# Nanobody substitutions against a bacterial HEPN domain-containing protein

Target, a bacterial HEPN domain-containing protein (possibly one domain of it): MFEELKKQIDAIDGLRDQTAVSGGFARWRKQTEETLKSLYGDESAEVREFTSIYYTPLFLSCRMGDEAFDEAYRNGLEEARTLLSAIVEKVKRRS

Starting binder, a 113-residue nanobody (VHH): DVQLQASGGGSVQAGGSLRLSCVASQNISNFLFMGWYRQVPGSQRERVALIYLGSTAYAGSVEGRFTISRDNAKNSIYLQMNNLKPEDSAVYYCRARASGYYWGQGTQVTVSS

Predicted complex (target, then binder):
């Protein structure tokens, strides 16, 4: 289970050039959520924190550069990396 | 490898209407965003309308006059342009964010006073 979470952290760099609507990102997000549910339960703080990450802008404007959409996506991926890495680090310290 | 084909430009008197179309070579339901841009010679392209995950936004200069829409069954987006002004004269382009960023070829809109 924790090895699967490490694989999901490692996959993030390959997702950076995709989008919030891509199949690869959707599969990664679903697999990561299912791994966290298996580890901590459906109603855990870990699952809630992961599922609350935004990968899209909070506000839509024609004045935004096109890069703002990719930036929001990549910021969401970095939030995910930080969260998942903190979970793995906590497990390592217990062992 | 997404191809976008824009059409529907032409000449019209001020106050008139035109409808632009942009047909994609792939299923647009999977695109992150699509938009309409325009360019006059000597200037950068400016975005005038955007459709993103079912929401729309417009440049202030066209809001209330232009409407972007999509038809997933025809793999198309449209720009309905009403109450056209001479300053709307430009080459209009569609753009999509899909697997990458793609531009259509331009279609000329000319509005006479």
């Amino acid at each position: 289970m924790f090895e699967e979470l490490k694989k999901q952290i490692d996959a993030i760099d390959g997702l950076r050039d995709q989008t919030a609507v891509s199949g690869g990102f959707a599969r990664w997000r679903k697999q990561t959520e299912e791994t966290l549910k298996s580890l901590y339960g459906d109603e855990s703080a870990e699952v809630r924190e992961f599922t609350s990450i935004y990968y899209t802008p909070l506000f839509l404007s024609c004045r935004m550069g096109d890069e703002a959409f990719d930036e929001a996506y990549r910021n969401g991926l970095e939030e995910a990396r930080t969260l998942l890495s903190a979970i793995v680090e906590k497990v390592k310290r217990r062992s | 490898d997404v191809q976008l084909q824009a059409s529907g430009g032409g000449s019209v008197q001020a106050g008139g209407s035109l409808r632009l179309s942009c047909v994609a070579s792939q299923n647009i339901s999977n695109f992150l965003f699509m938009g309409w841009y325009r360019q006059v010679p000597g200037s950068q392209r400016e975005r005038v309308a955007l459709i993103y995950l079912g929401s729309t936004a417009y440049a202030g200069s066209v809001e209330g006059r232009f409407t972007i829409s999509r038809d997933n069954a025809k793999n198309s987006i449209y720009l309905q342009m009403n109450n056209l002004k001479p300053e709307d004269s430009a080459v209009y382009y569609c753009r999509a964010r899909a697997s990458g960023y793609y531009w259509g070829q331009g279609t000329q809109v000319t509005v006479s006073s």

Residues are numbered sequentially along each chain, without an antibody numbering scheme. All structures and binding outcomes here were computed, not measured.

The site lay mostly on target loops, with F69 and D70 contributed by a helix. The binder's CDR2 covered a largely nonpolar patch around target P57, L60 and F69, and binder L32 of CDR1 rested on target T19 and V21. Binder Y37, R47 and R95 made polar bonds to target D66, while binder R97 and Y101 engaged target D70.

Each variant was compared with the parent sequence, meaning the best design up to that point. Substitutions always refer to the binder.

## CDR2 and its neighbours around target L60

With F31R+Y52F+R95S, predicted binding came out far weaker than for the parent sequence. The variant could not be placed reliably on the target. Binder F31 had only brushed target V21, while Y52 had packed against target T56, P57, L60 and F69. Serine cannot reproduce the salt bridge from R95 to target D66, a plausible cost, though no substitution was isolated.

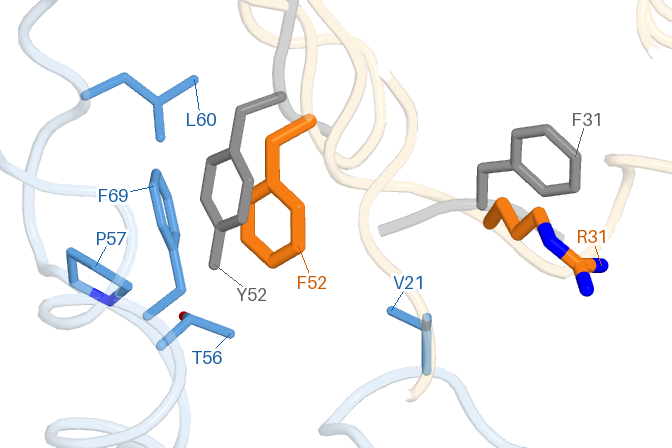
Y52F and F31R near target V21, T56, P57, L60 and F69, with old side chains in gray, new ones in orange and target residues in blue. Throughout, dashed lines are the polar contacts of just the one model drawn; some don't hold up in repeat predictions, and the text doesn't count them.

T56Y on the binder left predicted binding flat. Threonine and tyrosine both merely grazed target L60, so the larger ring found no extra packing.

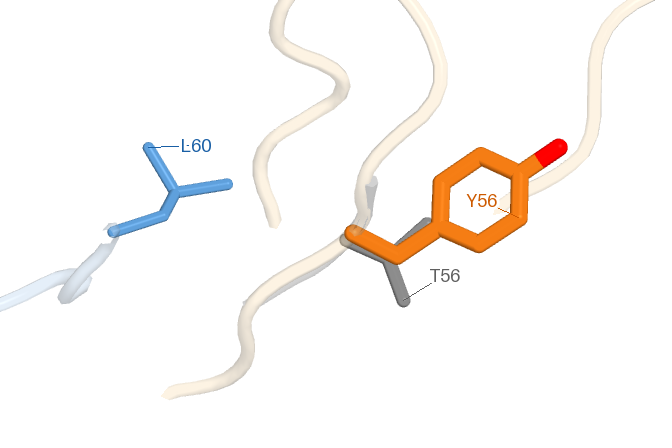
Binder T56Y beside target L60.

For modelled binding to the target, T56I was inconsequential. Isoleucine also stayed at the fringe of target L60, suggesting that binder position 56 was too peripheral for added hydrophobicity to matter.

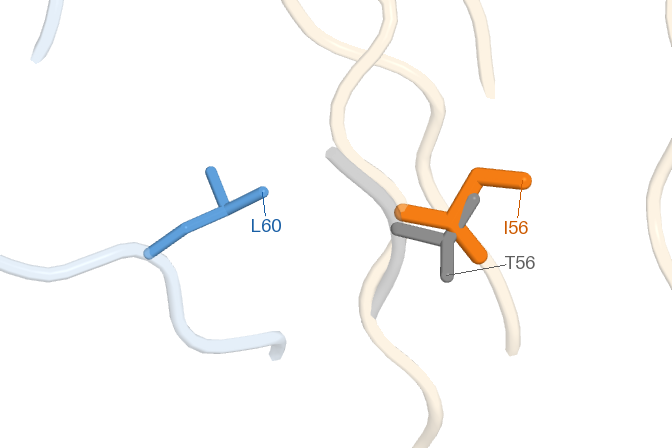
Binder T56I beside target L60.

Predicted binding after N30R+L50Q+S55E was greatly reduced, and no dependable pose emerged. Binder N30 and S55 had been marginal to target V21 and L60 respectively, whereas L50 had packed against target L60 and F69. A polar glutamine may suit that greasy surface poorly, but the two new charges could also have contributed.

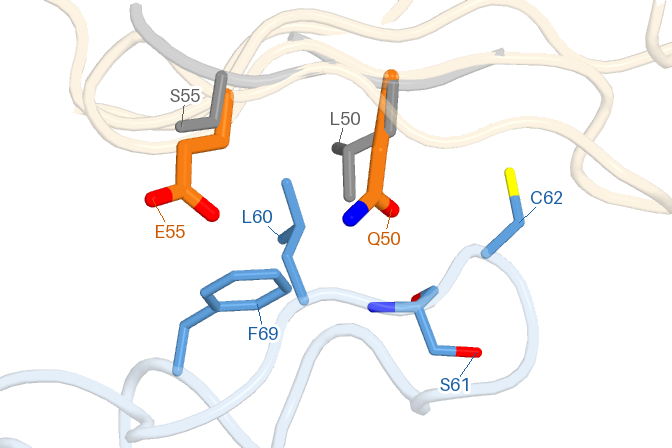
L50Q and S55E, with the variant laid onto the earlier pose, near target L60, S61, C62 and F69.

N30S+F33L+Y52I amounted to a large loss for predicted binding. The complex was too uncertain to read new contacts from. Besides altering peripheral N30, the variant removed both binder rings that lay against target F69, one of which, F33, also covered target D66. Smaller aliphatic side chains may have filled that space less well.

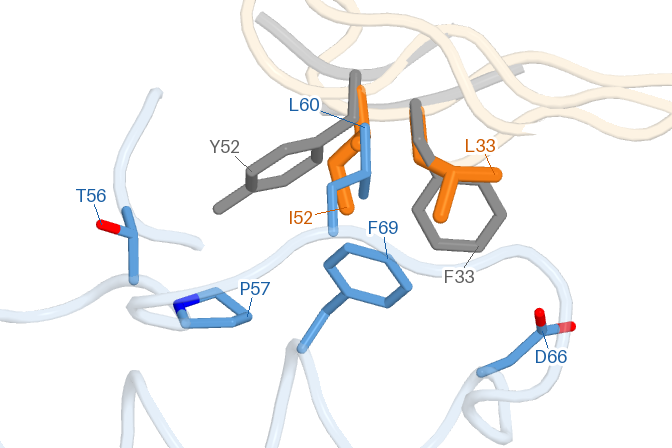
Y52I and F33L, with the variant laid onto the earlier pose, near target T56, P57, L60, D66 and F69.

S55T left computed binding about as it was. Threonine, with its extra methyl group, packed on target L60 where serine had hardly reached, but this was not enough to displace the parent sequence.

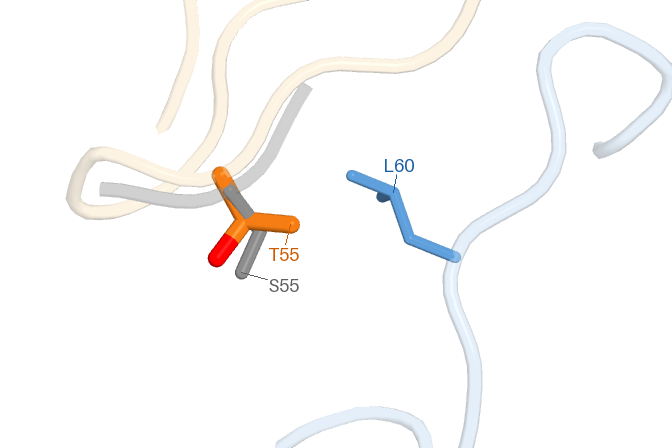
S55T beside target L60.

## CDR3 at target D70

With A57P+R97I+Y101R, predicted binding came out about equal to that of the parent sequence. The pose shifted and contacts were traded. Binder I97 lost arginine's salt bridge to target D70 but packed on target F69 as well as T19. Binder R101 gave up tyrosine's packing on target D66, replaced its hydrogen bond to D70 with a salt bridge, and bonded to the backbone of target D17 and Q18.

In CDR2, P57 kept alanine's contact with target S61 but not L60. Elsewhere, binder R47 lost its salt bridge to target D66. Gains and losses apparently cancelled, and the variant was not kept.

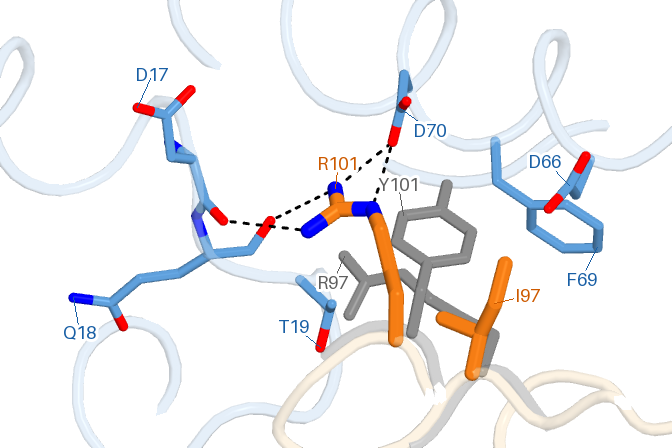
Y101R and R97I, with the old binder laid onto the new pose, near target D17, Q18, T19, D66, F69 and D70.

## CDR1 and CDR2, from target V21 to F69

F31L+Y52F+Y58D on the binder sent predicted binding sharply down, leaving no trustworthy pose. Binder F31 and Y58 had only skimmed target V21 and C62, and position 52 kept its ring, so the old contacts offered little explanation.

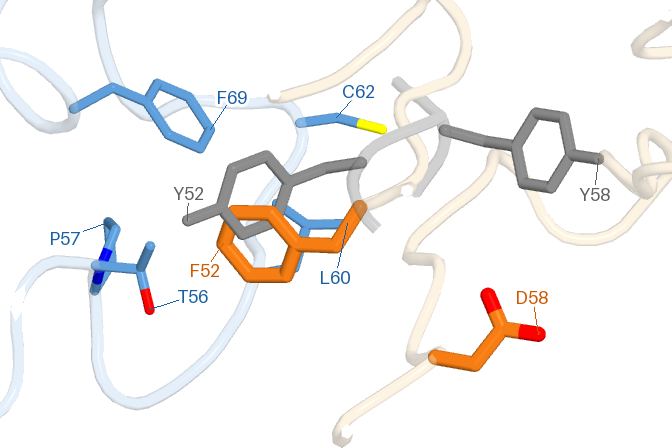
Y52F and Y58D near target T56, P57, L60, C62 and F69.

For predicted binding, Y52R was harmful. The variant had no reliable placement. Tyrosine had lain against target T56, P57, L60 and F69, and a flexible, charged arginine was probably a poor replacement for a ring on this mostly nonpolar patch.

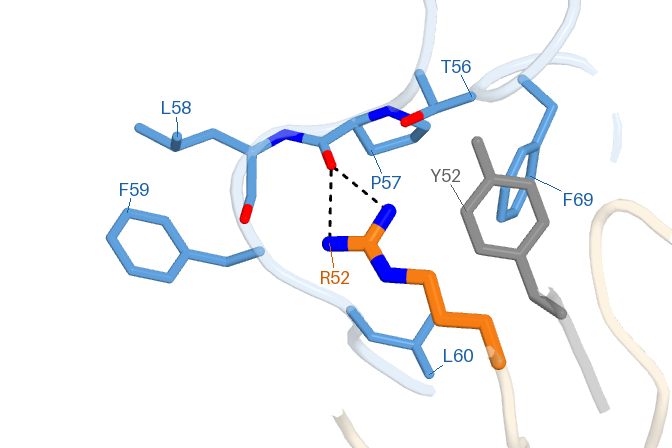
Y52R near target T56, P57, L58, F59, L60 and F69.

Modelled binding after L32H+L53V+S55G was much reduced, with the pose unresolved. Binder L32 had packed on target T19 and V21, L53 on V21, and S55 had grazed target L60. A more polar histidine and a shorter valine may have loosened the cover over V21, or glycine may have made CDR2 too flexible.

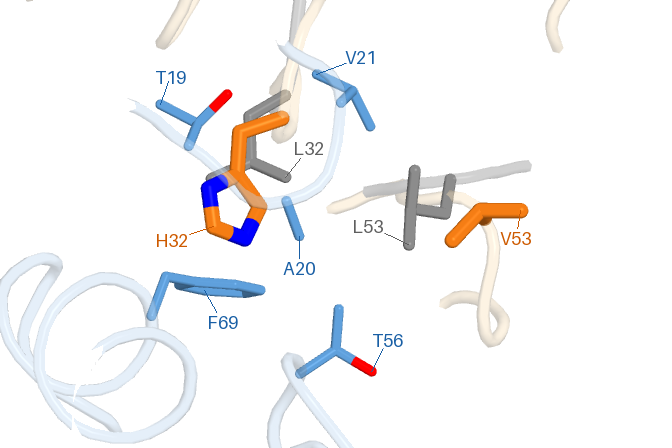
L32H and L53V near target T19, A20, V21, T56 and F69.

Y52F+S55R+Y101F was a gain for predicted binding, and it became the parent sequence. Binder F52 kept all of tyrosine's packing partners, suggesting that the hydroxyl was dispensable. R55 packed on target L60, presumably through its long aliphatic stem, where serine had scarcely touched. F101 lost the hydrogen bond to target D70 but lay against target E67 as well as D66.

The credit could not be divided. Still, the earlier losses that included Y52F probably owed more to the accompanying substitutions.

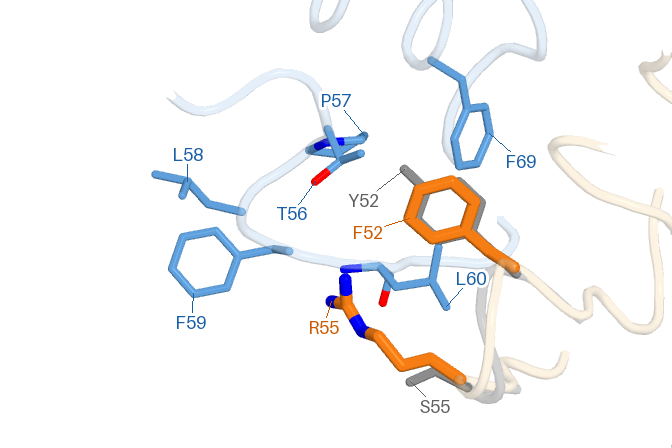
Y52F and S55R near target T56, P57, L58, F59, L60 and F69.

L32I weakened predicted binding. In this parent sequence, leucine lightly touched target T19, A20, V21, F69 and D70. Isoleucine packed on T19 alone, although binder L53 gained contact with target V21. Branching nearer the backbone may have fitted this spot less well than leucine's shape.

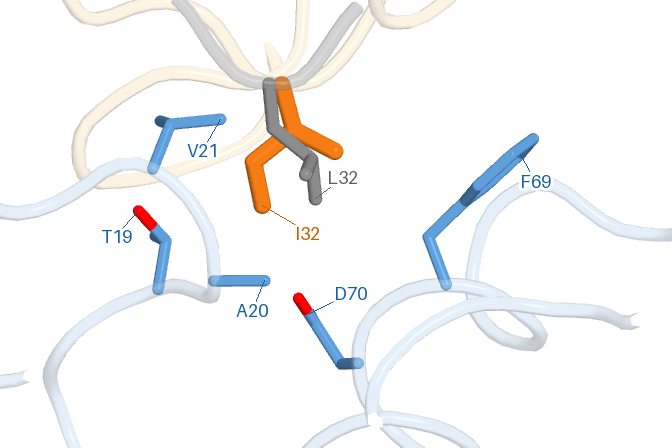
L32I among target T19, A20, V21, F69 and D70.

With F31L+R55Y+R97S, predicted binding came out far weaker than for the parent sequence. No pose could be trusted. Binder F31 had been marginal to target V21, R55 had packed on target L60, and R97 had formed a salt bridge to target D70. Unlike the earlier variant with R97I, this one supplied no replacement positive charge near D70, which may have mattered.

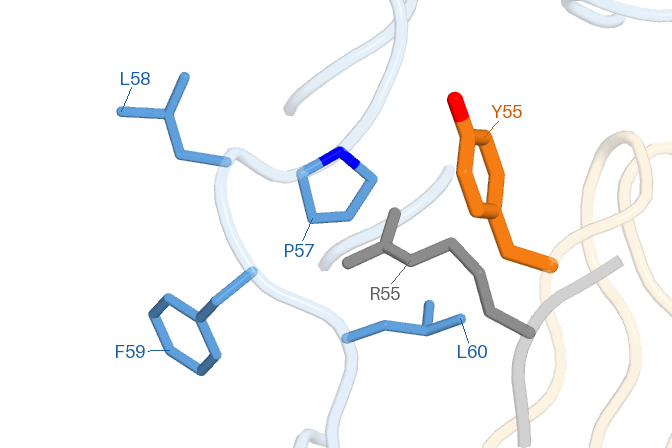
R55Y near target P57, L58, F59 and L60.

## Around target C62, D66 and D70

A59V on the binder left modelled binding level with the parent sequence. Valine, like alanine, only brushed target C62. Binder L53 gained packing on target V21 without evident benefit, and the substitution was not kept.

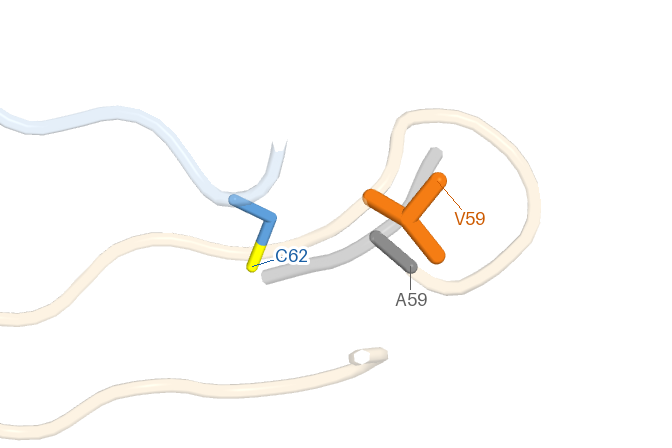
A59V beside target C62.

For predicted binding to the target, F33W was beneficial, and it joined the parent sequence. Tryptophan packed on target D66 and F69 just as phenylalanine had, while binder R47 lost its hydrogen bond to the target C62 backbone. The contacts alone did not explain the gain, but the broader indole ring may have covered the same surface more fully.

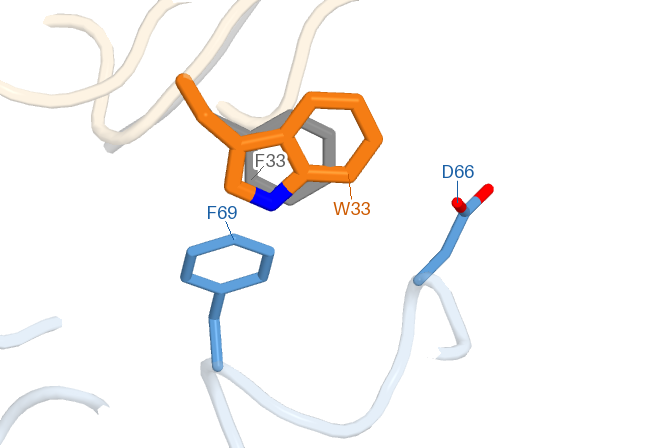
F33W against target D66 and F69.

Predicted binding after L32R was greatly reduced. Arginine kept leucine's packing on target T19 and added a salt bridge to target D70, but lost target V21. Binder R55 gained hydrogen bonds to the backbone of target P57 and L58, while binder Y37 lost its bond to target D66. The new polar contacts apparently could not make up for leucine's fit and the disturbance at D66.

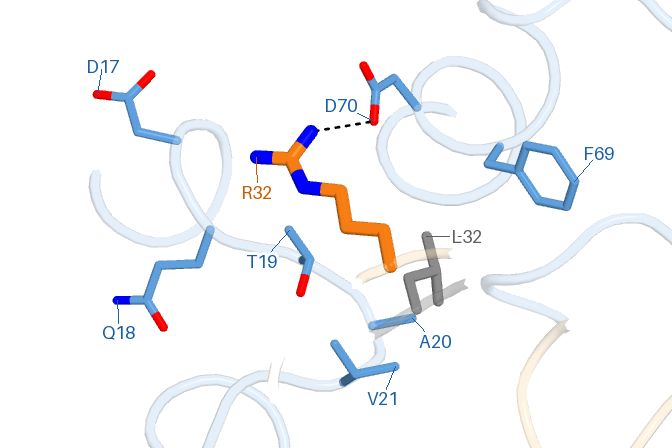
L32R near target D17, Q18, T19, A20, V21, F69 and D70.

G54E+A57V+S99N counted as a gain for computed binding and became the parent sequence. Binder V57 kept alanine's packing on target L60 and S61 and extended it to C62. Binder L32 gained target F69 and R47 recovered its bond to the C62 backbone, while L50 lost target L60 and F52 lost target P57. Positions 54 and 99 made no steady target contact before or after. Valine was thus the likeliest contributor, though indirect effects of the other two remained possible.

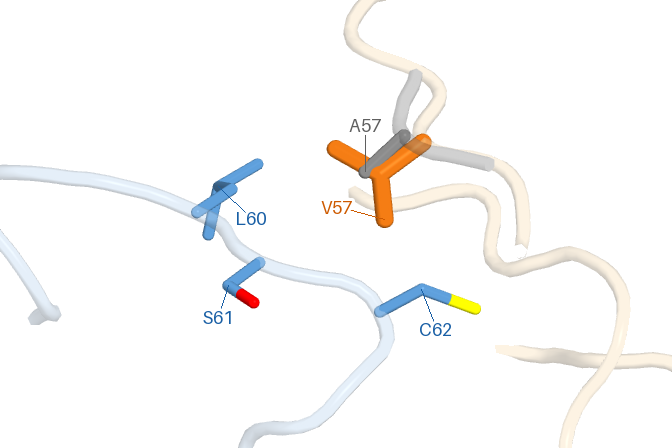
A57V against target L60, S61 and C62.

F101K weakened predicted binding. Lysine still packed on target D66, as phenylalanine had, and added salt bridges to target E67 and D70. Such bridges, if exposed to water, may have been worth less than the ring's broad contact.

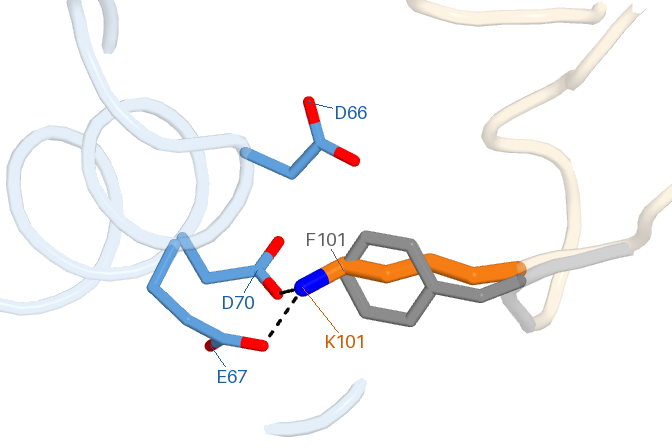
F101K near target D66, E67 and D70.

## The resulting interface

The best design overall carried F33W+Y52F+G54E+S55R+A57V+S99N+Y101F. Its predicted binding was far better than that of the starting nanobody, and its modelled interface was moderately confident.

Final sequence: DVQLQASGGGSVQAGGSLRLSCVASQNISNFLWMGWYRQVPGSQRERVALIFLERTVYAGSVEGRFTISRDNAKNSIYLQMNNLKPEDSAVYYCRARANGFYWGQGTQVTVSS

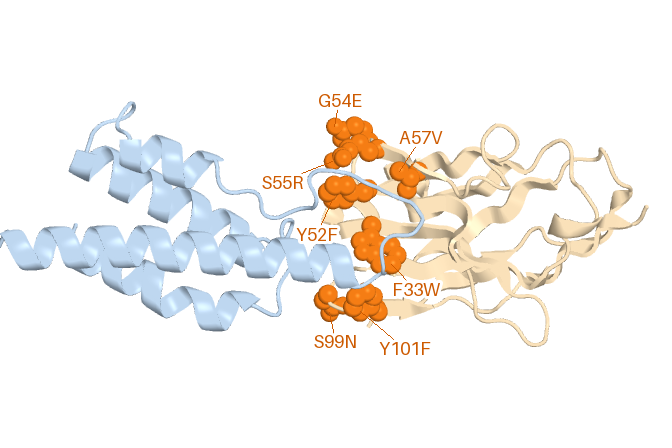
The whole final complex, with the target in pale blue, the binder in pale orange and side chains that differ from the start as orange spheres.

## What the target wants from a binder

The predictions favored aromatic and aliphatic cover over target L60 and F69. Tryptophan beat phenylalanine at binder position 33, and position 52 accommodated tyrosine or phenylalanine but not arginine. At binder position 32, leucine was preferred to isoleucine and arginine. Binder L50, R55 and V57 completed this surface, although none was tested alone.

The favored designs also kept polar partners for the target's acids: binder Y37, R47 and R95 for D66, and binder R97 for D70. Binder position 101 did better with phenylalanine than with lysine, while the substitutions tried at binder positions 56 and 59 made little difference.

The main thing to avoid was exchanging a well-fitted hydrophobic side chain for a charged one. At binder positions 32 and 101, that lowered predicted binding even though new salt bridges formed.